The starting design was a 63-residue minibinder whose three helices lay against a chemotaxis signal transduction protein from Cyanobacteriota.

Target sequence: MRSHVVHEVIILSALSLKKDSPVLAKSFLKFQLAPNVVAMLPARDVQEAVVLATRRVMAMPNMPAALLGLINRRGRVFWVANLVRLLGLPIPDKHSQQYNLIIVQGRSTPLALQVESIDGMVSFSPEAIHPPPNNVSSIILPYLTGCVTHKDETIFILDVESLLQSSVLQTS

Starting binder: PPYSAVFFFLKNPKRRKLYEEFEEKVEKLDEKYSDVRGEGSEKAYLKELDAIFEEFVRELRKA

The two are predicted to dock like this:
Amino acid sequence: MRSHVVHEVIILSALSLKKDSPVLAKSFLKFQLAPNVVAMLPARDVQEAVVLATRRVMAMPNMPAALLGLINRRGRVFWVANLVRLLGLPIPDKHSQQYNLIIVQGRSTPLALQVESIDGMVSFSPEAIHPPPNNVSSIILPYLTGCVTHKDETIFILDVESLLQSSVLQTS
Amino acid sequence: PPYSAVFFFLKNPKRRKLYEEFEEKVEKLDEKYSDVRGEGSEKAYLKELDAIFEEFVRELRKA
């Protein structure tokens, strides 16, 4: 087997500086879904982030619109899901020749999530996580484990298990 | 209970057999290139891997 270059997600450990002030930072991969719609996944759920030409995603007939097709990533086959469509967000009218993909870590159903752009790794303390605001769509809510608000930007924390079980990905 | 289309895709016996054949071809390709000797070998490997994947997709679309 050829050696795989895996972009391991770095898990940052919070150092406890005082007995009465333990800090445990959680690491996330942050990304853009749409204008002013920002999300992140726990680092443990991400195998890697890659950019691939759109033509490398091979569509399959009779699949839900949110499933863009199959990719080959170093001999492994992954389904590619359009995360914007899965979450019921407005579809951008621009077309790129490349996809930004997040390869999901260690699931029985291999999955990649197509996003608008990838920002990189961020860390937040657990205390920064809050419930979604009241103005969050009822369509998006089932996919969230929480939110973080940072510099007036509210970032959705997505739950991979909820995404995998979404009715949007189902056939009749 | 509802199940994902992703989950059910390989439940089809014909598709599962095609996937297993794809895995076998990749395994043989890995053996062919197990002794990597340079950048030319890496490019050749990836090209052959792409060809194996494209044939797999063509057969899946028929199944």

Helix 1 rested on target M60, M63, L67 and W79, and helix 2 on target G75 and V77. Helix 3 ran from target R74 across the L70 to N72 strand to M58 and M60. Every structure and effect here was computed, with each effect judged from a structure prediction model's rating of the interface and nothing measured in a lab. All substitutions were in the binder.

Step 1 changed E to D at position 42 and L to N at position 49. E42 had formed a salt bridge with target R74, and L49 had lain against target N72, R74 and G75. The pair was predicted to be neutral and was not kept. D42 lost the bridge, while N49 hydrogen-bonded to target N72 and the G75 backbone, perhaps offsetting the loss.

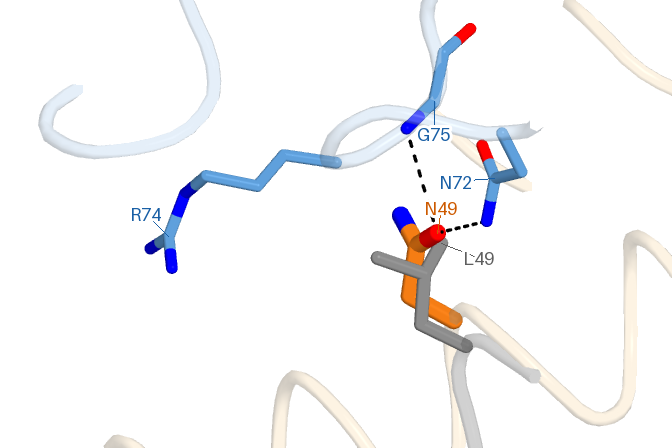
L to N at position 49, with the old side chain gray, the new one orange, and target N72, R74 and G75 blue. In every panel, a dashed line is a polar contact in that particular model; the text counts only contacts that most of the models share.

Step 2 changed F to M at position 22, which had touched target G75 and V77, and R to V at position 61, which had touched target M60 and hydrogen-bonded to the A59 backbone. By the model, binding became far less likely. The binder shifted, M22 only grazed its partners, and V61 met target M60 and P61 without the hydrogen bond. Either loss could have been responsible.

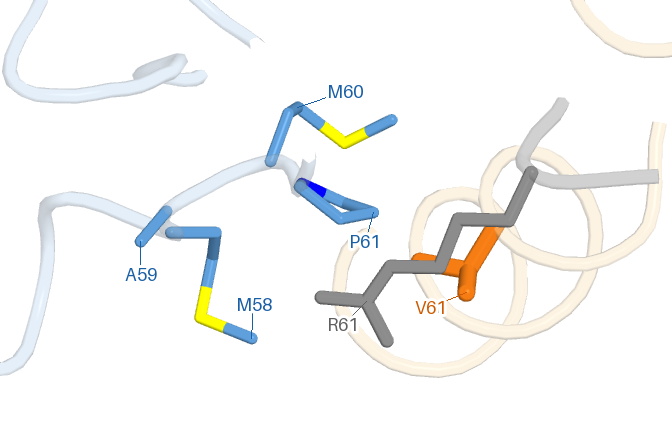
R to V at position 61, beside target A59, M60 and P61.

Step 3 paired Y to R at position 33, which had no lasting target contact, with F to R at position 53, whose ring had nestled among target M58, L70, I71, N72 and V77. This was predicted to be strongly deleterious. The model could not place the binder reliably, possibly because a charge suited that largely nonpolar patch poorly.

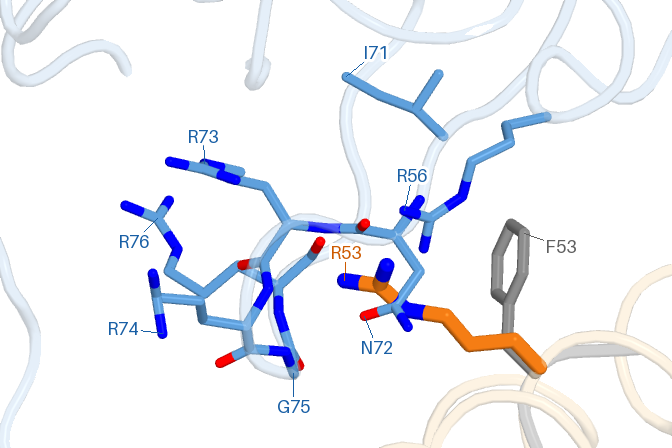
F to R at position 53, overlaid on the earlier pose near target I71 and N72.

In step 4, the substitutions were D to Q at position 30, off the interface, and R to N at position 61, the partner of target A59 and M60. They were predicted to destabilize the complex greatly. Q30 stayed out of contact and N61 merely brushed the target loop. Like valine, asparagine probably lacked the reach to replace arginine's hydrogen bond.

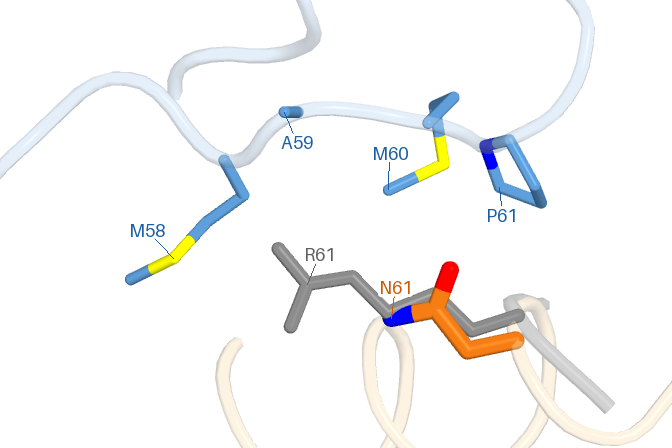
R to N at position 61, beside target A59, M60 and P61.

Step 5 combined E to K at position 42, opposite target R74, with F to S at position 53, over the target's L70 to N72 strand. The variant was far less likely to bind, by the model, and had no dependable placement. Lysine may have repelled the arginine, and serine would have left the nonpolar patch mostly uncovered.

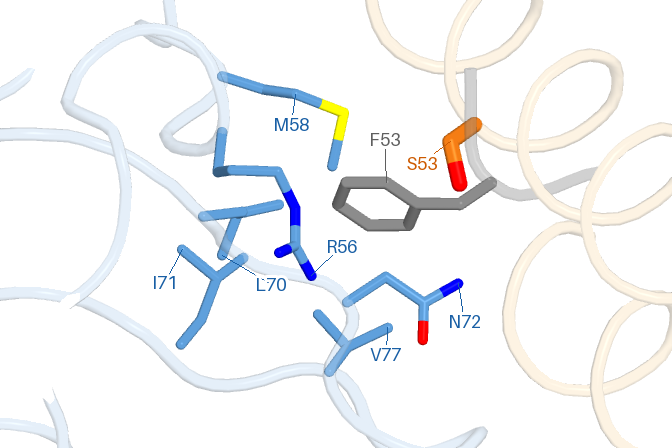
F to S at position 53, among target M58, L70, I71, N72 and V77.

Step 6 changed P to K at position 2, which had rested on target Q170, and V to K at position 36, a loop site without steady target contact. The prediction was beneficial, and this variant became the current lead. K2 only skimmed target Q170 and K36 stayed free. Binder F8 gained contact with target M63 and W79 while binder A5 lost contacts, but the lysines' own contacts did not explain the gain.

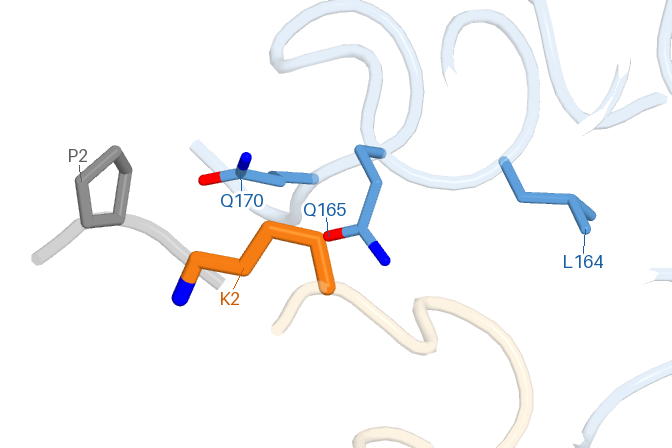
P to K at position 2 near target Q170, with the old binder overlaid on the new pose.

Step 7 made L to K at position 49, which had covered target N72, R74 and G75, and D to Y at position 50, the salt-bridge partner of target R56. A large destabilization was predicted, with no trustworthy pose. Removing an acid and adding a positive charge probably suited this arginine-rich surface badly.

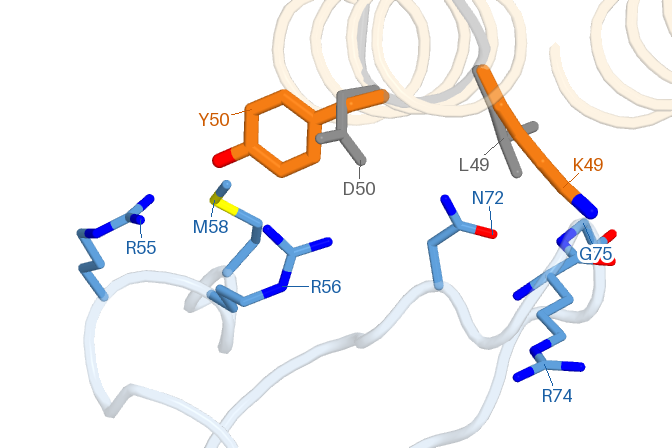
L to K at position 49 and D to Y at position 50, overlaid on the earlier pose near target R56 and R74.

Step 8 changed F to Y at position 8, which had touched target M60, M63 and W79, and F to Y at position 53, seated between target M58 and V77. The model rated the pair strongly deleterious. The binder moved, Y8 lost steady contact, and Y53 hydrogen-bonded to the target L70 backbone, while binder D50 lost its salt bridge. Accommodating the hydroxyls may have displaced the helices.

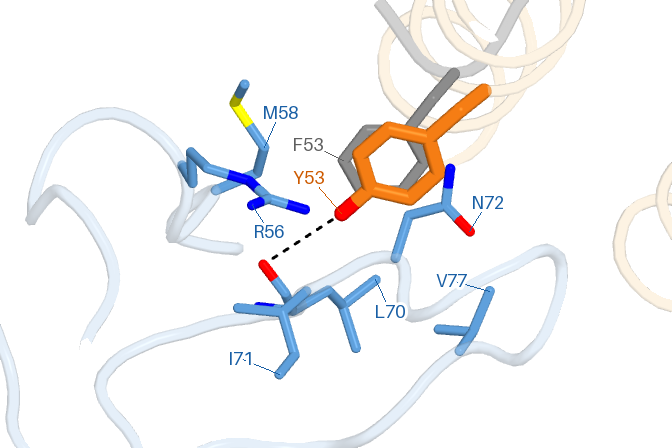
F to Y at position 53, among target M58, L70, N72 and V77.

Step 9 brought V to Y at position 26, which had touched target G75, and F to Q at position 53, on the patch around target I71. Binding was far less likely by the model, which found no convincing arrangement. Loss of the ring at 53 or crowding at 26 could have accounted for this.

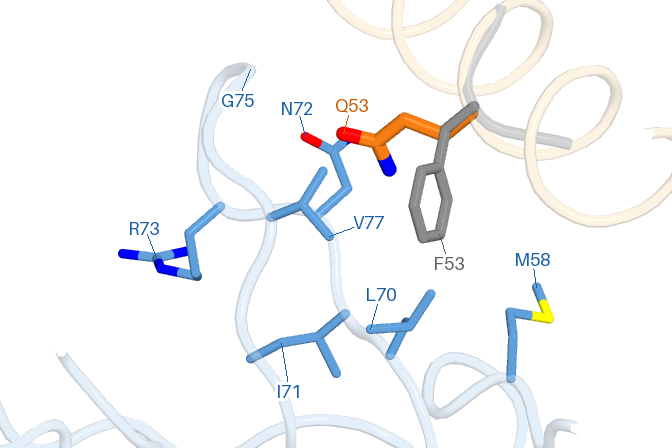
F to Q at position 53, overlaid on the earlier pose near target M58, I71 and V77.

Step 10 changed V to L at position 6, which by then only grazed target T109, and F to Y at position 22, which lay on target V77. Predicted to stabilize the complex, both joined the current lead. In a shifted pose, L6 reached target L67, W79, T109, L164 and L169, while Y22 kept V77 and hydrogen-bonded to the target G75 backbone. Fuller nonpolar packing, the added bond, or both probably helped.

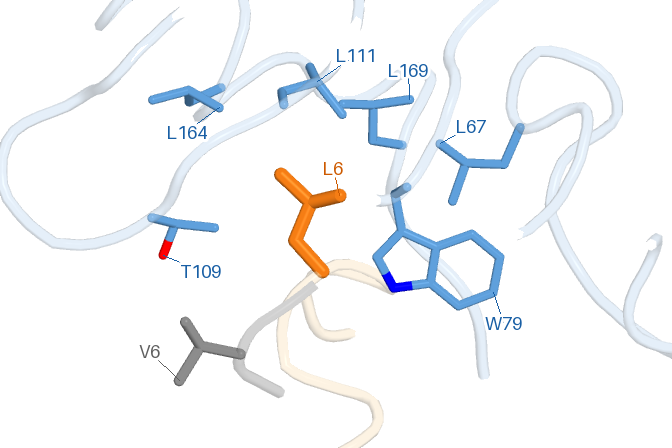
V to L at position 6 near target L67, W79 and L169, with the old binder overlaid on the new pose.

Step 11 changed F to D at position 7 and A to V at position 63, neither of which had held a target contact. The model made this variant more likely to bind, so it became the current lead. D7 hydrogen-bonded to target T109 and V63 remained unengaged. Binder S4 also bonded to the T109 backbone, and binder K2 met target S108. Better anchoring on this polar loop was a plausible reason, though neither substitution was tested alone.

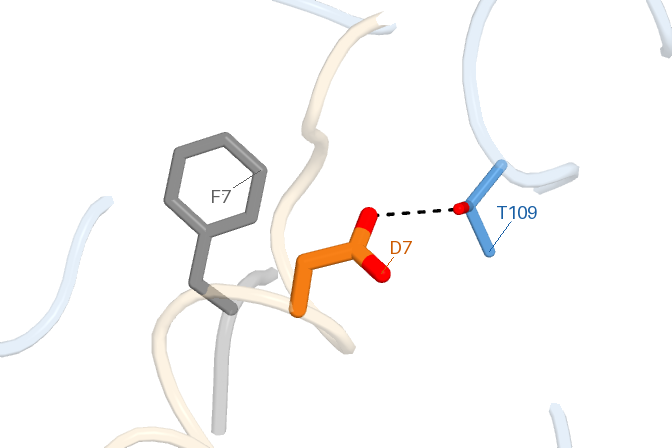
F to D at position 7, beside target T109.

Step 12 paired L to M at position 46, in light contact with target R74, with L to K at position 60, which had leaned on target M60. The predicted effect was severely deleterious. M46 made no steady contact, and although K60 still touched the methionine, the binder shifted and lost contacts with target S108 and T109. A charge may have been unwelcome on that nonpolar spot.

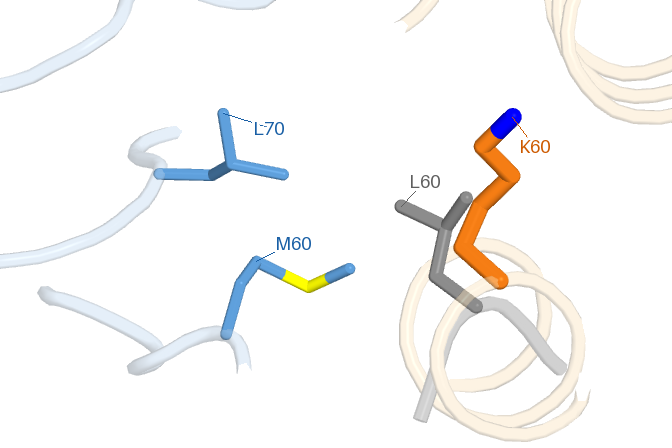
L to K at position 60, near target M60 and L70.

Step 13 changed S to F at position 4, which had engaged target T109 and L164, and F to L at position 9, which had sat against target M60, M63 and W79. This was predicted to destabilize the complex. The pose changed, F4 lay on target L164 and Q165, and L9 only brushed target V77. Losing serine's hydrogen bond or the ring at 9 was the likely cost.

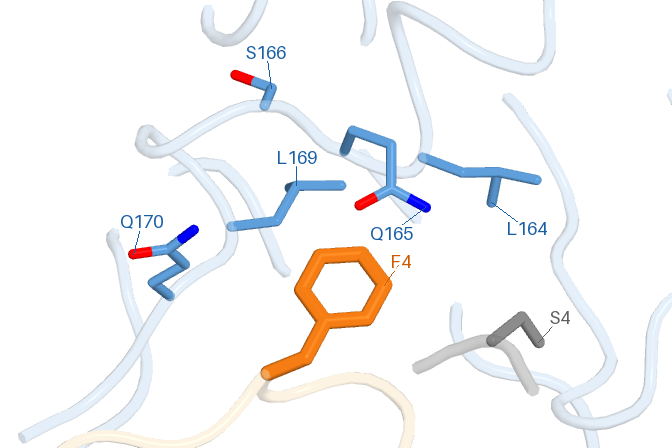
S to F at position 4 near target L164 and Q165, with the old binder overlaid on the new pose.

Step 14 made K to P at position 2, which had touched target S108 close to the like-charged R107, and E to D at position 42, bridged to target R74. The prediction was neutral, and the current lead stood. P2 touched target Q165 and its backbone hydrogen-bonded to target S108. D42 again lost the bridge, suggesting that it was dispensable or readily offset.

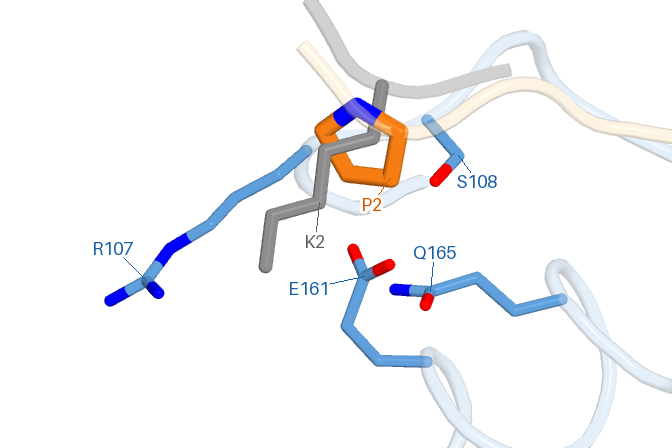
K to P at position 2, near target R107, S108 and Q165.

Step 15 changed D to W at position 50, paired with target R56, and F to Y at position 56, resting on target V77. By the model, the result was less likely to bind. W50 lay against target R56 and M58, and Y56 kept the same partner. The added packing perhaps failed to repay the lost salt bridge.

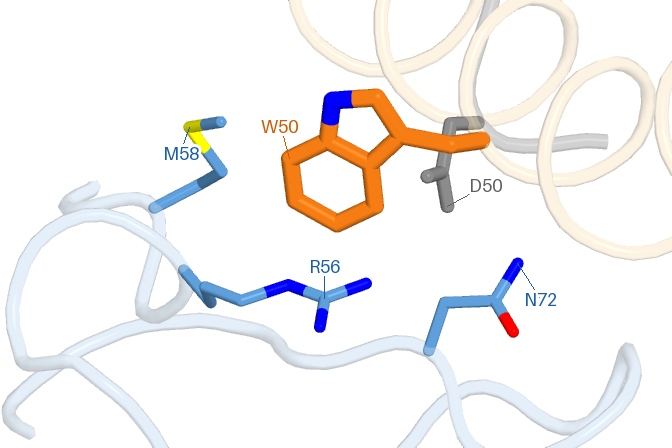
D to W at position 50, beside target R56 and M58.

Step 16 combined A to I at position 5, which had touched target L67 and W79, with F to H at position 53, which had spanned the patch from target M58 to V77. The pair was predicted to be deleterious. As the binder moved, I5 added contacts with target L169 and T171. H53 hydrogen-bonded to the target N72 backbone but left M58, L70 and V77, probably being too small and polar to cover them.

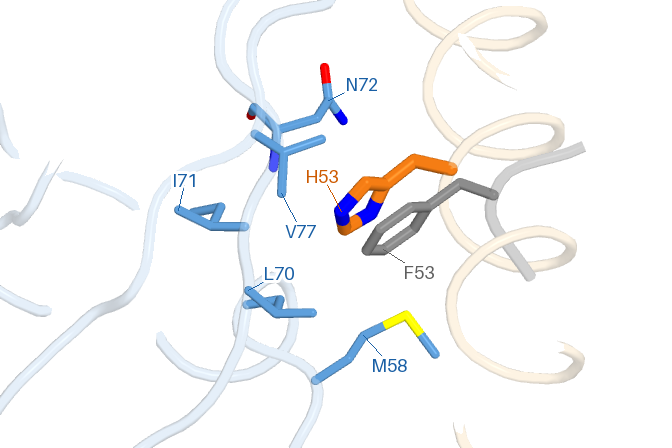
F to H at position 53, among target M58, L70, I71, N72 and V77.

The best design was the lead from step 11, carrying the substitutions of steps 6, 10 and 11. Its interface was confidently predicted, and by the model it was far more likely to bind than the start.

Final binder: PKYSALDFFLKNPKRRKLYEEYEEKVEKLDEKYSDKRGEGSEKAYLKELDAIFEEFVRELRKV

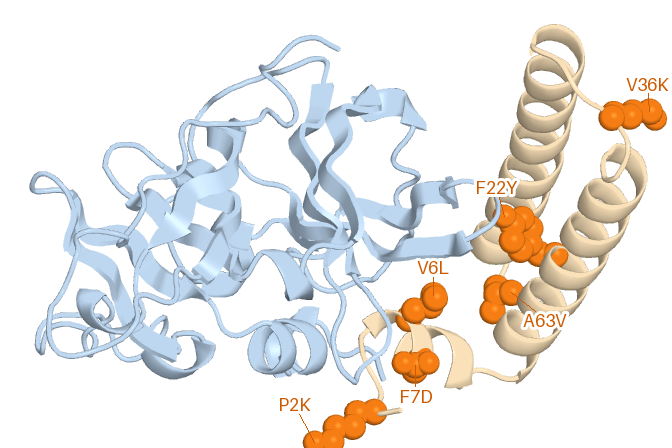
The final complex, with the target pale blue, the binder pale orange and the substituted side chains as orange spheres.

The predictions favored a nonpolar core, with binder F53 on the target's M58, L70, I71 and V77 patch, binder F9 and L6 against target W79, and binder L60 on target M60. Around it they favored polar partners: binder Y22 for the target G75 backbone, a long R61 for the target A59 backbone, an acidic D50 for target R56, and small S4 and D7 for target T109. Because substitutions came in pairs, these individual roles remained inferences. Variants fared worse in the model whenever they made position 53 more polar, even with tyrosine, shortened the side chain at 9 or 61, removed the acid at 50, or put lysine at 42, 49 or 60.